Engineer: This site mixes oily side chains with charged and polar groups, and a binder has to cover the former without stranding the latter away from water. The target is a predicted DNA modification methylase from Gammaproteobacteria, possibly just one domain, and the minibinder has 69 residues.

Target sequence: MPPYADLEVYSNNPNDLSNMDYDNFKKAYFEIIKKSCDMLKDNRFACFVVGEVRDKKGNYYNFVGDTIQAFLEAGLSYYNEMILVNVCGTMPMRAATPFKGSRKIGKVHQNVLVFVKGNPKIAAEYCGDVDVYIPNEDN

Starting binder: DSLEEFLEALKKRGFEPYSEEIKVSDGDLTVVLVNVRDPKKDRDFLLFLFFFDGKLFSFLLLSSDDFKD

Predicted complex (target, then binder):
Amino acid sequence: MPPYADLEVYSNNPNDLSNMDYDNFKKAYFEIIKKSCDMLKDNRFACFVVGEVRDKKGNYYNFVGDTIQAFLEAGLSYYNEMILVNVCGTMPMRAATPFKGSRKIGKVHQNVLVFVKGNPKIAAEYCGDVDVYIPNEDN
Amino acid sequence: DSLEEFLEALKKRGFEPYSEEIKVSDGDLTVVLVNVRDPKKDRDFLLFLFFFDGKLFSFLLLSSDDFKD
């Protein structure tokens, strides 16, 4: 089981970030991401876990897209993405109500964005040996 | 409180957070650096935890070896 599966529960709240002044937040967010990426050595991966956020009208801000753009502006390349799926015992009930009313799909996932600073082949060498777990059970 | 909840979740998963530092605080946006040890793999990693208005919304994971001094 991934070590951070339960940790994403805190970011799955549908009201998270819904009250922010997005334009001002976005400026500070881009600056912080730039500073963080400047601290990274060349030829390394950066892995960022992020979920999409809805505005007051219920539309996505495109927060995942803005995050990608922030890393691109910081000089990194968008290398991989993964979808981390959270399993919740009450999610079927929560998903049914919003879908019937507003056609919103229940959110059970986070996006894991992988960026590379420099050469991805060299960056892979620095990751070291990793035990690859391939589950035989697709749930 | 979200920071404490996140750190407790790490400890329950067998990770050992051993330091934390507020890296940037700009209005309602705060980034906290946490050094974490994975004793199973004898490795450290660095988390950047992104908080808005005190709530965790994203995090950045780096190997400690990937970080410039």

Analyst: All the structures and binding outcomes here are computer predictions, not measurements. The starting binder is our current lead, though it has no reliable placement on the target.

Engineer: True or false: changing the binder with L10K and K55R would cost it some binding.

Analyst: True, predicted binding falls. L10K puts a charge in the first helix, while K55R keeps one on the fourth strand. Neither design docks convincingly, so contacts can't explain the loss.

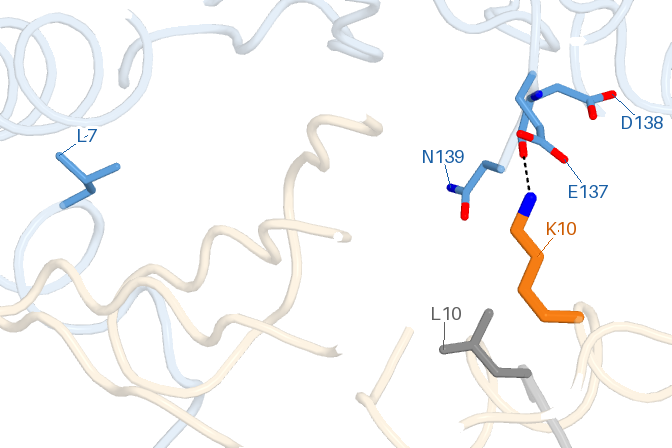
Binder change L10K is shown with target L7, E137, D138 and N139, the old side chain gray, the new one orange and the target's residues blue. In every panel, a dashed line is a polar contact in that particular model; the text goes by what most predictions agree on, which may be fewer bonds.

Engineer: If K23R, L56M and D66Q were made, would binding suffer?

Analyst: Yes, it is predicted to suffer. The first two are conservative strand changes, and D66Q removes a negative charge from a loop. Placement remains uncertain, leaving the cause open.

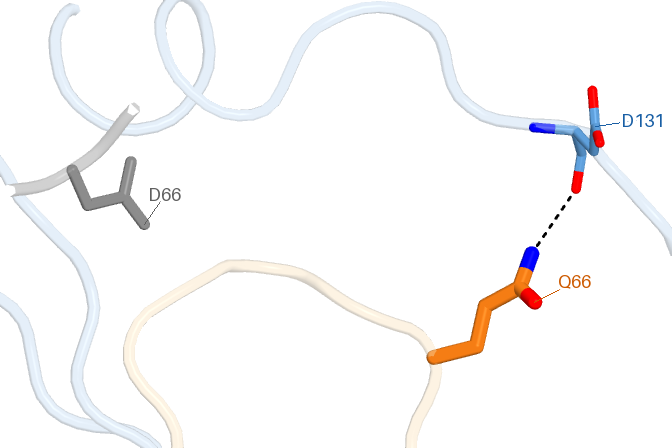
D66Q is shown with target D131, the old binder laid onto the new pose.

Engineer: Would a mutant with V31I and D66Q lose grip?

Analyst: Yes, its modelled grip loosens. V31I slightly enlarges a side chain on the second strand. D66Q appears in both this loss and the previous one, but never alone, and there are no trustworthy contacts to implicate it.

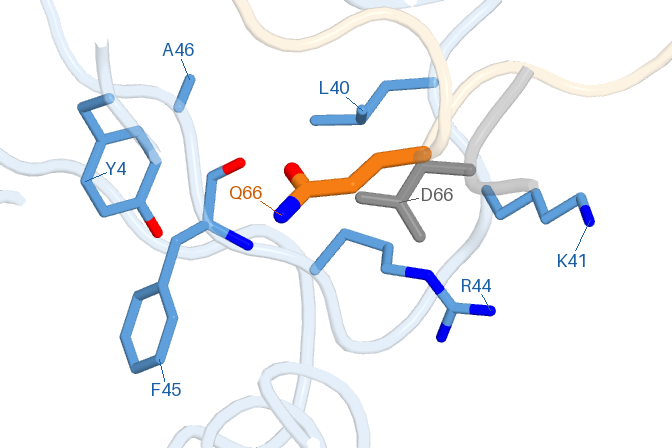
D66Q is shown with target K41, R44 and F45.

Engineer: Is a mutant with F52D, L60M and L61I likely to gain or lose affinity?

Analyst: It is predicted to lose affinity. The third strand trades an aromatic ring for an acid, while both fourth-strand changes stay hydrophobic. With docking still unresolved, I can't separate their effects. The starting binder remains the current lead.

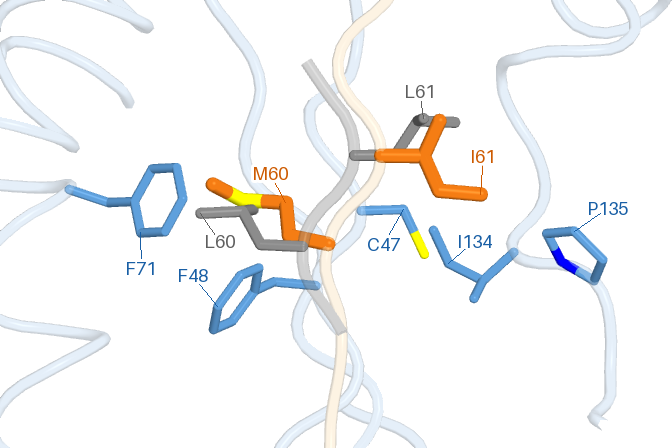
L60M and L61I are shown with target C47, F48 and F71, the old binder laid onto the new pose.

Engineer: True or false: L61I with S63L would cost some binding.

Analyst: False; predicted binding improves, and a credible pose emerges. Binder I61 forms a backbone-to-backbone hydrogen bond with target C47, and binder L63, in the following loop, grazes target V130. Isoleucine favors extended strands, which may help it pair with the target's strand, though neither change is isolated. Both enter the current lead.

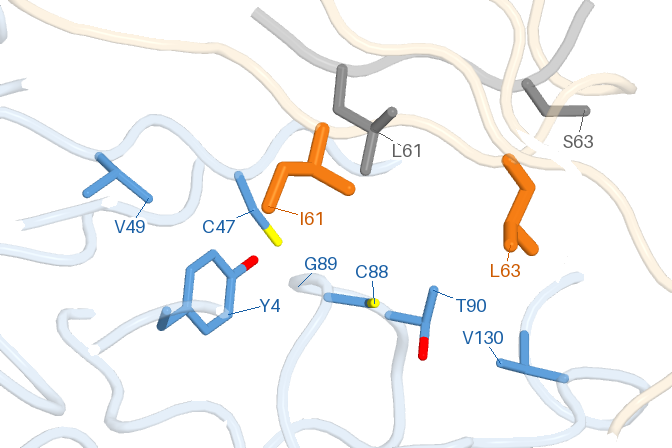
L61I and S63L are shown with target C47, V49 and V130.

Engineer: If F52K and F57V were made, would binding suffer?

Analyst: Yes, the prediction worsens and the pose becomes unreliable. In the current lead, binder F52 rests against target L17, M20 and F25, and binder F57 against target F25, Y29 and F63. A charged lysine and a small valine probably cover this oily patch poorly.

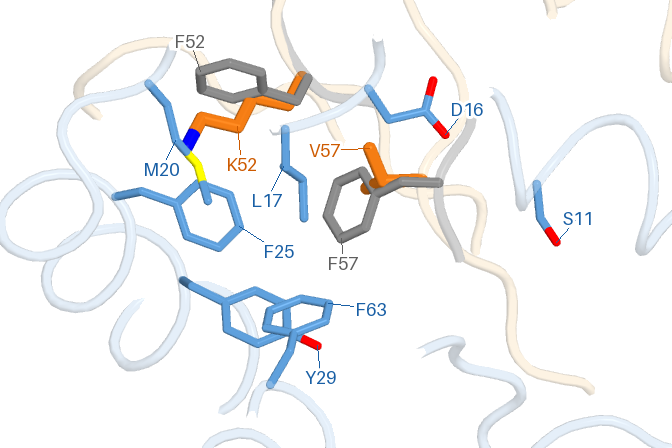
F57V and F52K are laid onto the earlier pose, with target L17, M20, F25, Y29 and F63.

Engineer: Would a mutant with D26G, F45Y and L60K lose grip?

Analyst: Yes, its predicted grip loosens greatly, with no settled placement. Binder D26 lies near the like-charged target E31, and binder F45 only brushes target Y133. Binder L60, however, sits against target A46 and F48, where lysine could bury an unpaired charge. That is my suspect, although glycine might also destabilize the first strand.

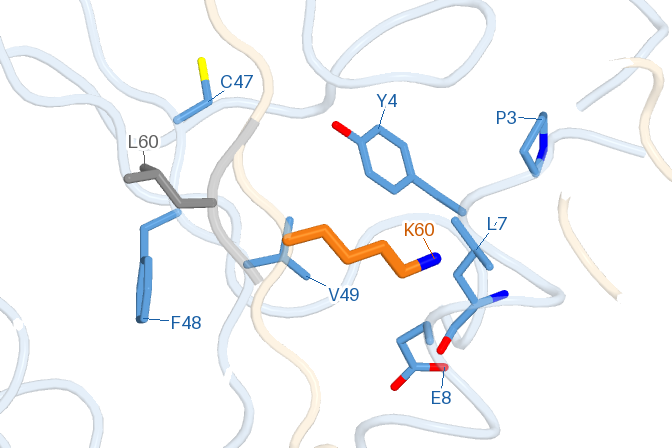
L60K is laid onto the earlier pose, with target C47, F48 and V49.

Engineer: Assess the affinity of a mutant with K23M, V24I, L29V and R43L.

Analyst: A loss is predicted, and docking turns uncertain. In the current lead, binder K23 meets target M39, binder V24 meets target I32, and binder R43 meets target V130. Binder L29 nestles among target F25, A28, Y29 and I32. Shortening it could leave a gap against that helix, but any of these changes might contribute.

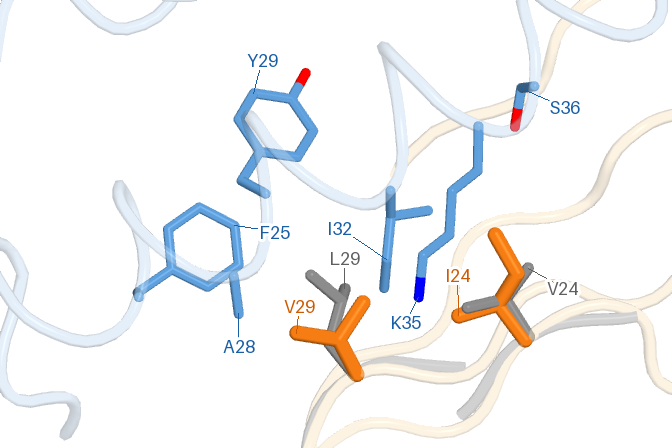
L29V and V24I are laid onto the earlier pose, with target F25, A28, Y29 and I32.

Engineer: True or false: L60F with K68E would cost some binding.

Analyst: True, the predicted loss is large and no dependable pose survives. A rigid ring at binder position 60 may crowd target A46 and F48. Binder K68 hydrogen-bonds to the backbone of target D38 and M39 and lies along target M39, L40 and K41. Glutamate could relieve repulsion from target K117, but it is shorter and brings an acid toward target D38. Either change could be responsible.

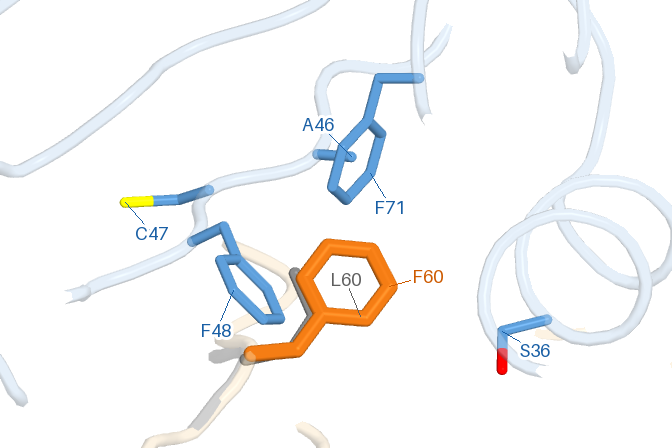
L60F is shown with target S36, A46, F48 and F71.

Engineer: If L60M alone were made, would binding suffer?

Analyst: No, binding is predicted to improve. The pose shifts, and binder M60 keeps leucine's contacts with target A46 and F48 while also reaching target S36 and F71. A flexible, uncharged chain seems to fit here, which agrees with the lysine and phenylalanine results. Its earlier loss came alongside other changes, in a different background. L60M joins the current lead.

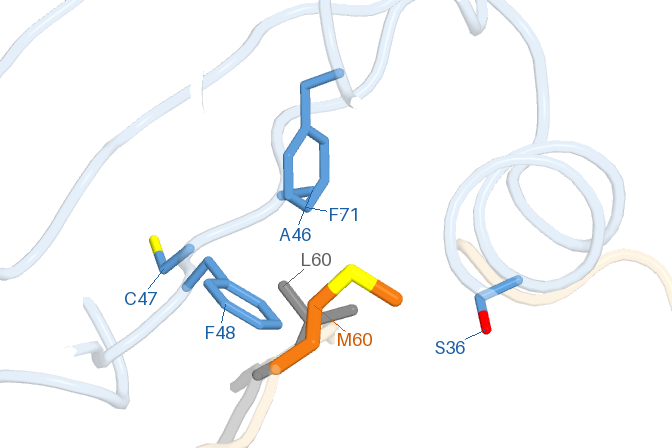
L60M is shown with target S36, A46, F48 and F71.

Engineer: Would a mutant with K40R, D53R, F59P and D66S lose grip?

Analyst: No, its modelled grip tightens greatly. Binder loop positions 40 and 53 make no lasting target contact before or after. Binder P59 gives up phenylalanine's contact with target L7 but keeps the packing and backbone hydrogen bond with target V49. Proline has no amide hydrogen, so that bond must use its carbonyl.

Binder S66 keeps a backbone bond with target K41 and contact with target R44, whose salt bridge passes from binder position 66 to binder D65. As the pose shifts, binder I61 packs against target C47 and binder L63 against target Y126, while binder D26 leaves target A28 and binder F57 leaves target F25. The gain may reflect this overall reseating, and all four changes carry forward.

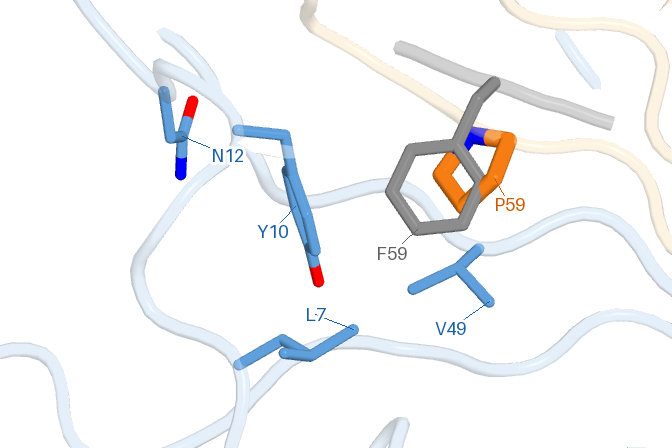
F59P is shown with target L7, Y10, N12 and V49.

Engineer: Is the L56I mutant likely to gain or lose affinity?

Analyst: It is predicted to lose a great deal. Binder L56, on the fourth strand, only skims target Y10 and S11. Isoleucine makes no steady contact, and binder L63 loses target Y126. Branching nearer the backbone might disturb the strand, but these small differences don't explain so large a drop.

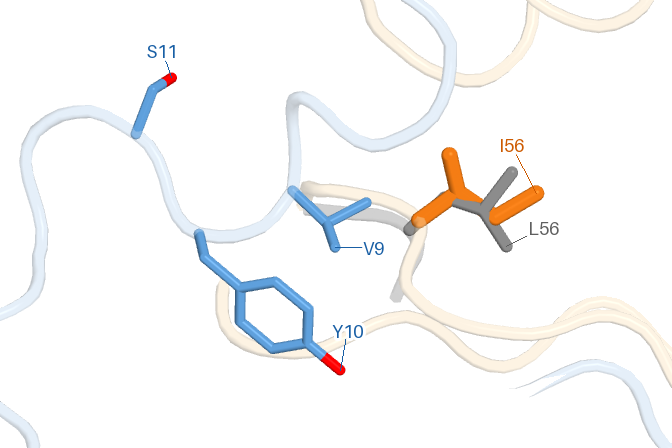
L56I is shown with target V9, Y10 and S11.

Engineer: True or false: A9M, F52D and S58G would cost some binding.

Analyst: True, predicted binding drops sharply. Binder F52 covers target L17 and F25, whereas aspartate hardly reaches L17. Glycine gives up binder S58's contact with target F48 and its hydrogen bond to the backbone of target V49. The pose moves: binder M9 meets target L7 and Y10, but binder K23 and V24 lose contacts with the target helix. The new packing apparently can't replace the old.

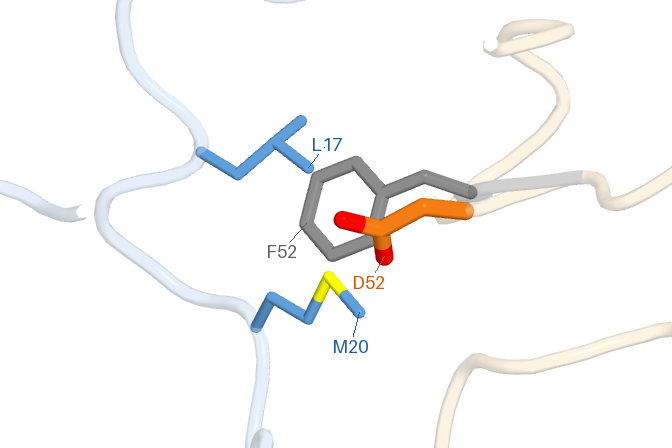
F52D is shown with target L17 and M20, the old binder laid onto the new pose.

Engineer: If R40K and F52M were made, would binding suffer?

Analyst: Yes, severely, in the prediction. Binder position 40 has no persistent contact either way, while M52 loses the ring's contacts with target L17 and F25. The pose shifts, and binder I61 stops packing against target C47. With aspartate, lysine and methionine all appearing in losses, I infer that position 52 needs an aromatic shape, though it is never changed alone.

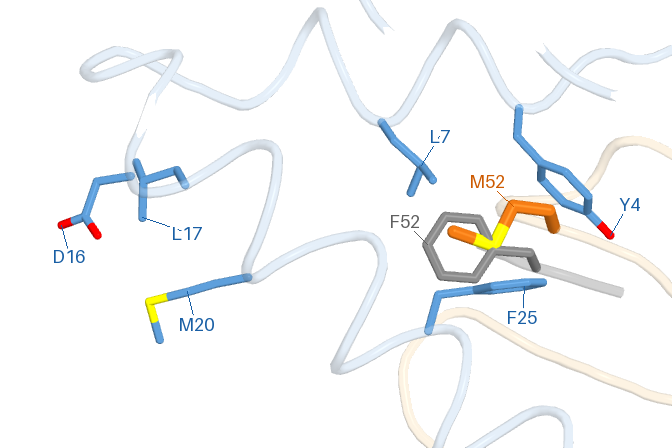
F52M is shown with target L17, M20 and F25.

Engineer: Would a mutant with V24I, R37Y and F50H lose grip?

Analyst: Yes, its computed grip is much weaker. Binder I24 keeps valine's contacts with target I32, K35 and M39, and binder position 37 stays unengaged. Binder H50 retains target F48 and gains a hydrogen bond to target S36, but loses phenylalanine's packing against target I32 and I33. In the shifted pose, binder L29 also leaves target F25. The polar bond is probably poor compensation for that hydrophobic cover.

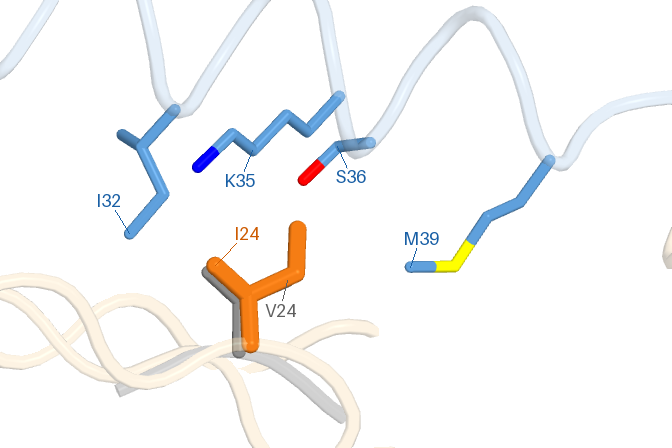
V24I is shown with target I32, K35, S36 and M39.

Engineer: Assess the affinity of a mutant with F48L, K55N and F57I.

Analyst: It is predicted to gain affinity. Binder F48 leans on target S36 and M39, whereas leucine only grazes S36, and binder position 55 has no steady contact either way. Binder I57 keeps target F63 and swaps target Y29 for F25. The pose adjusts, bringing binder F67 against target L40. Smaller side chains may allow better seating, though no single change earns the credit. All three are kept.

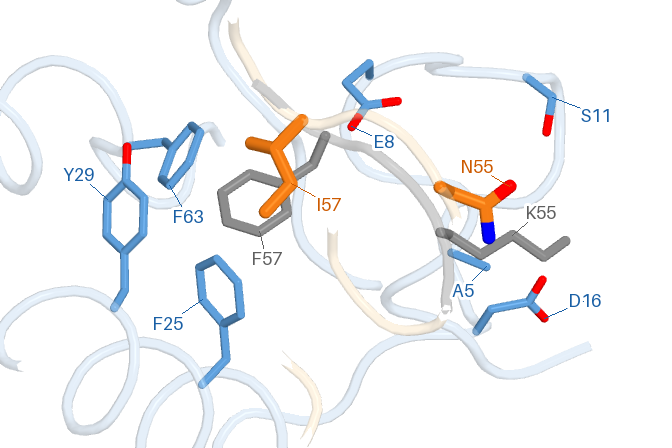
F57I and K55N are shown with target F25, Y29 and F63.

Engineer: Which design comes out best overall?

Analyst: That last mutant, which has a confidently modelled interface and far better predicted binding than the start. It carries K40R, F48L, D53R, K55N, F57I, F59P, L60M, L61I, S63L and D66S.

Final binder: DSLEEFLEALKKRGFEPYSEEIKVSDGDLTVVLVNVRDPRKDRDFLLLLFFFRGNLISPMILLSDSFKD

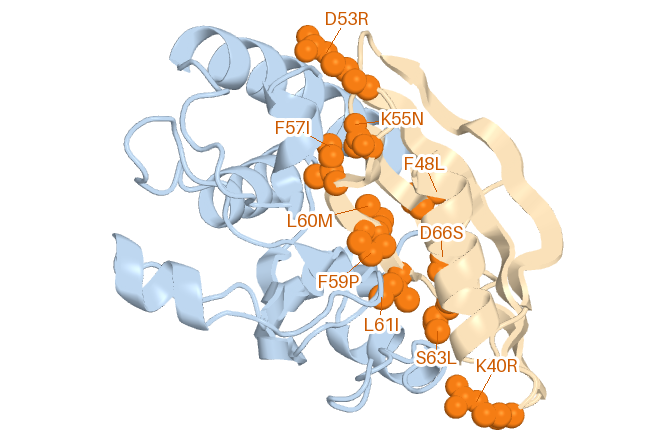
The whole final complex shows the target in pale blue, the binder in pale orange and side chains that differ from the start as orange spheres.

Engineer: What does this target want from a binder?

Analyst: The predictions favor strand pairing surrounded by well-fitted hydrophobic side chains. Binder P59 and I61 make backbone bonds with target V49 and C47, supported by the small hydroxyl of binder S58. Flexible methionine at binder position 60 reaches target A46, F48 and F71, the clearest single gain.

Against the target helix spanning F25 to M39, they favor aliphatic residues at binder positions 24, 29 and 57 and phenylalanine at 50 and 52. At the edges, acidic binder D26 and D65 pair with target K35 and R44, while binder S66 and K68 bond to the target's backbone.

They disfavor isoleucine for binder L56. Less certainly, since these changes come in groups, they argue against charge or a ring at binder position 60, replacing the rings at 50 and 52, glycine at 58 and an acid at 68.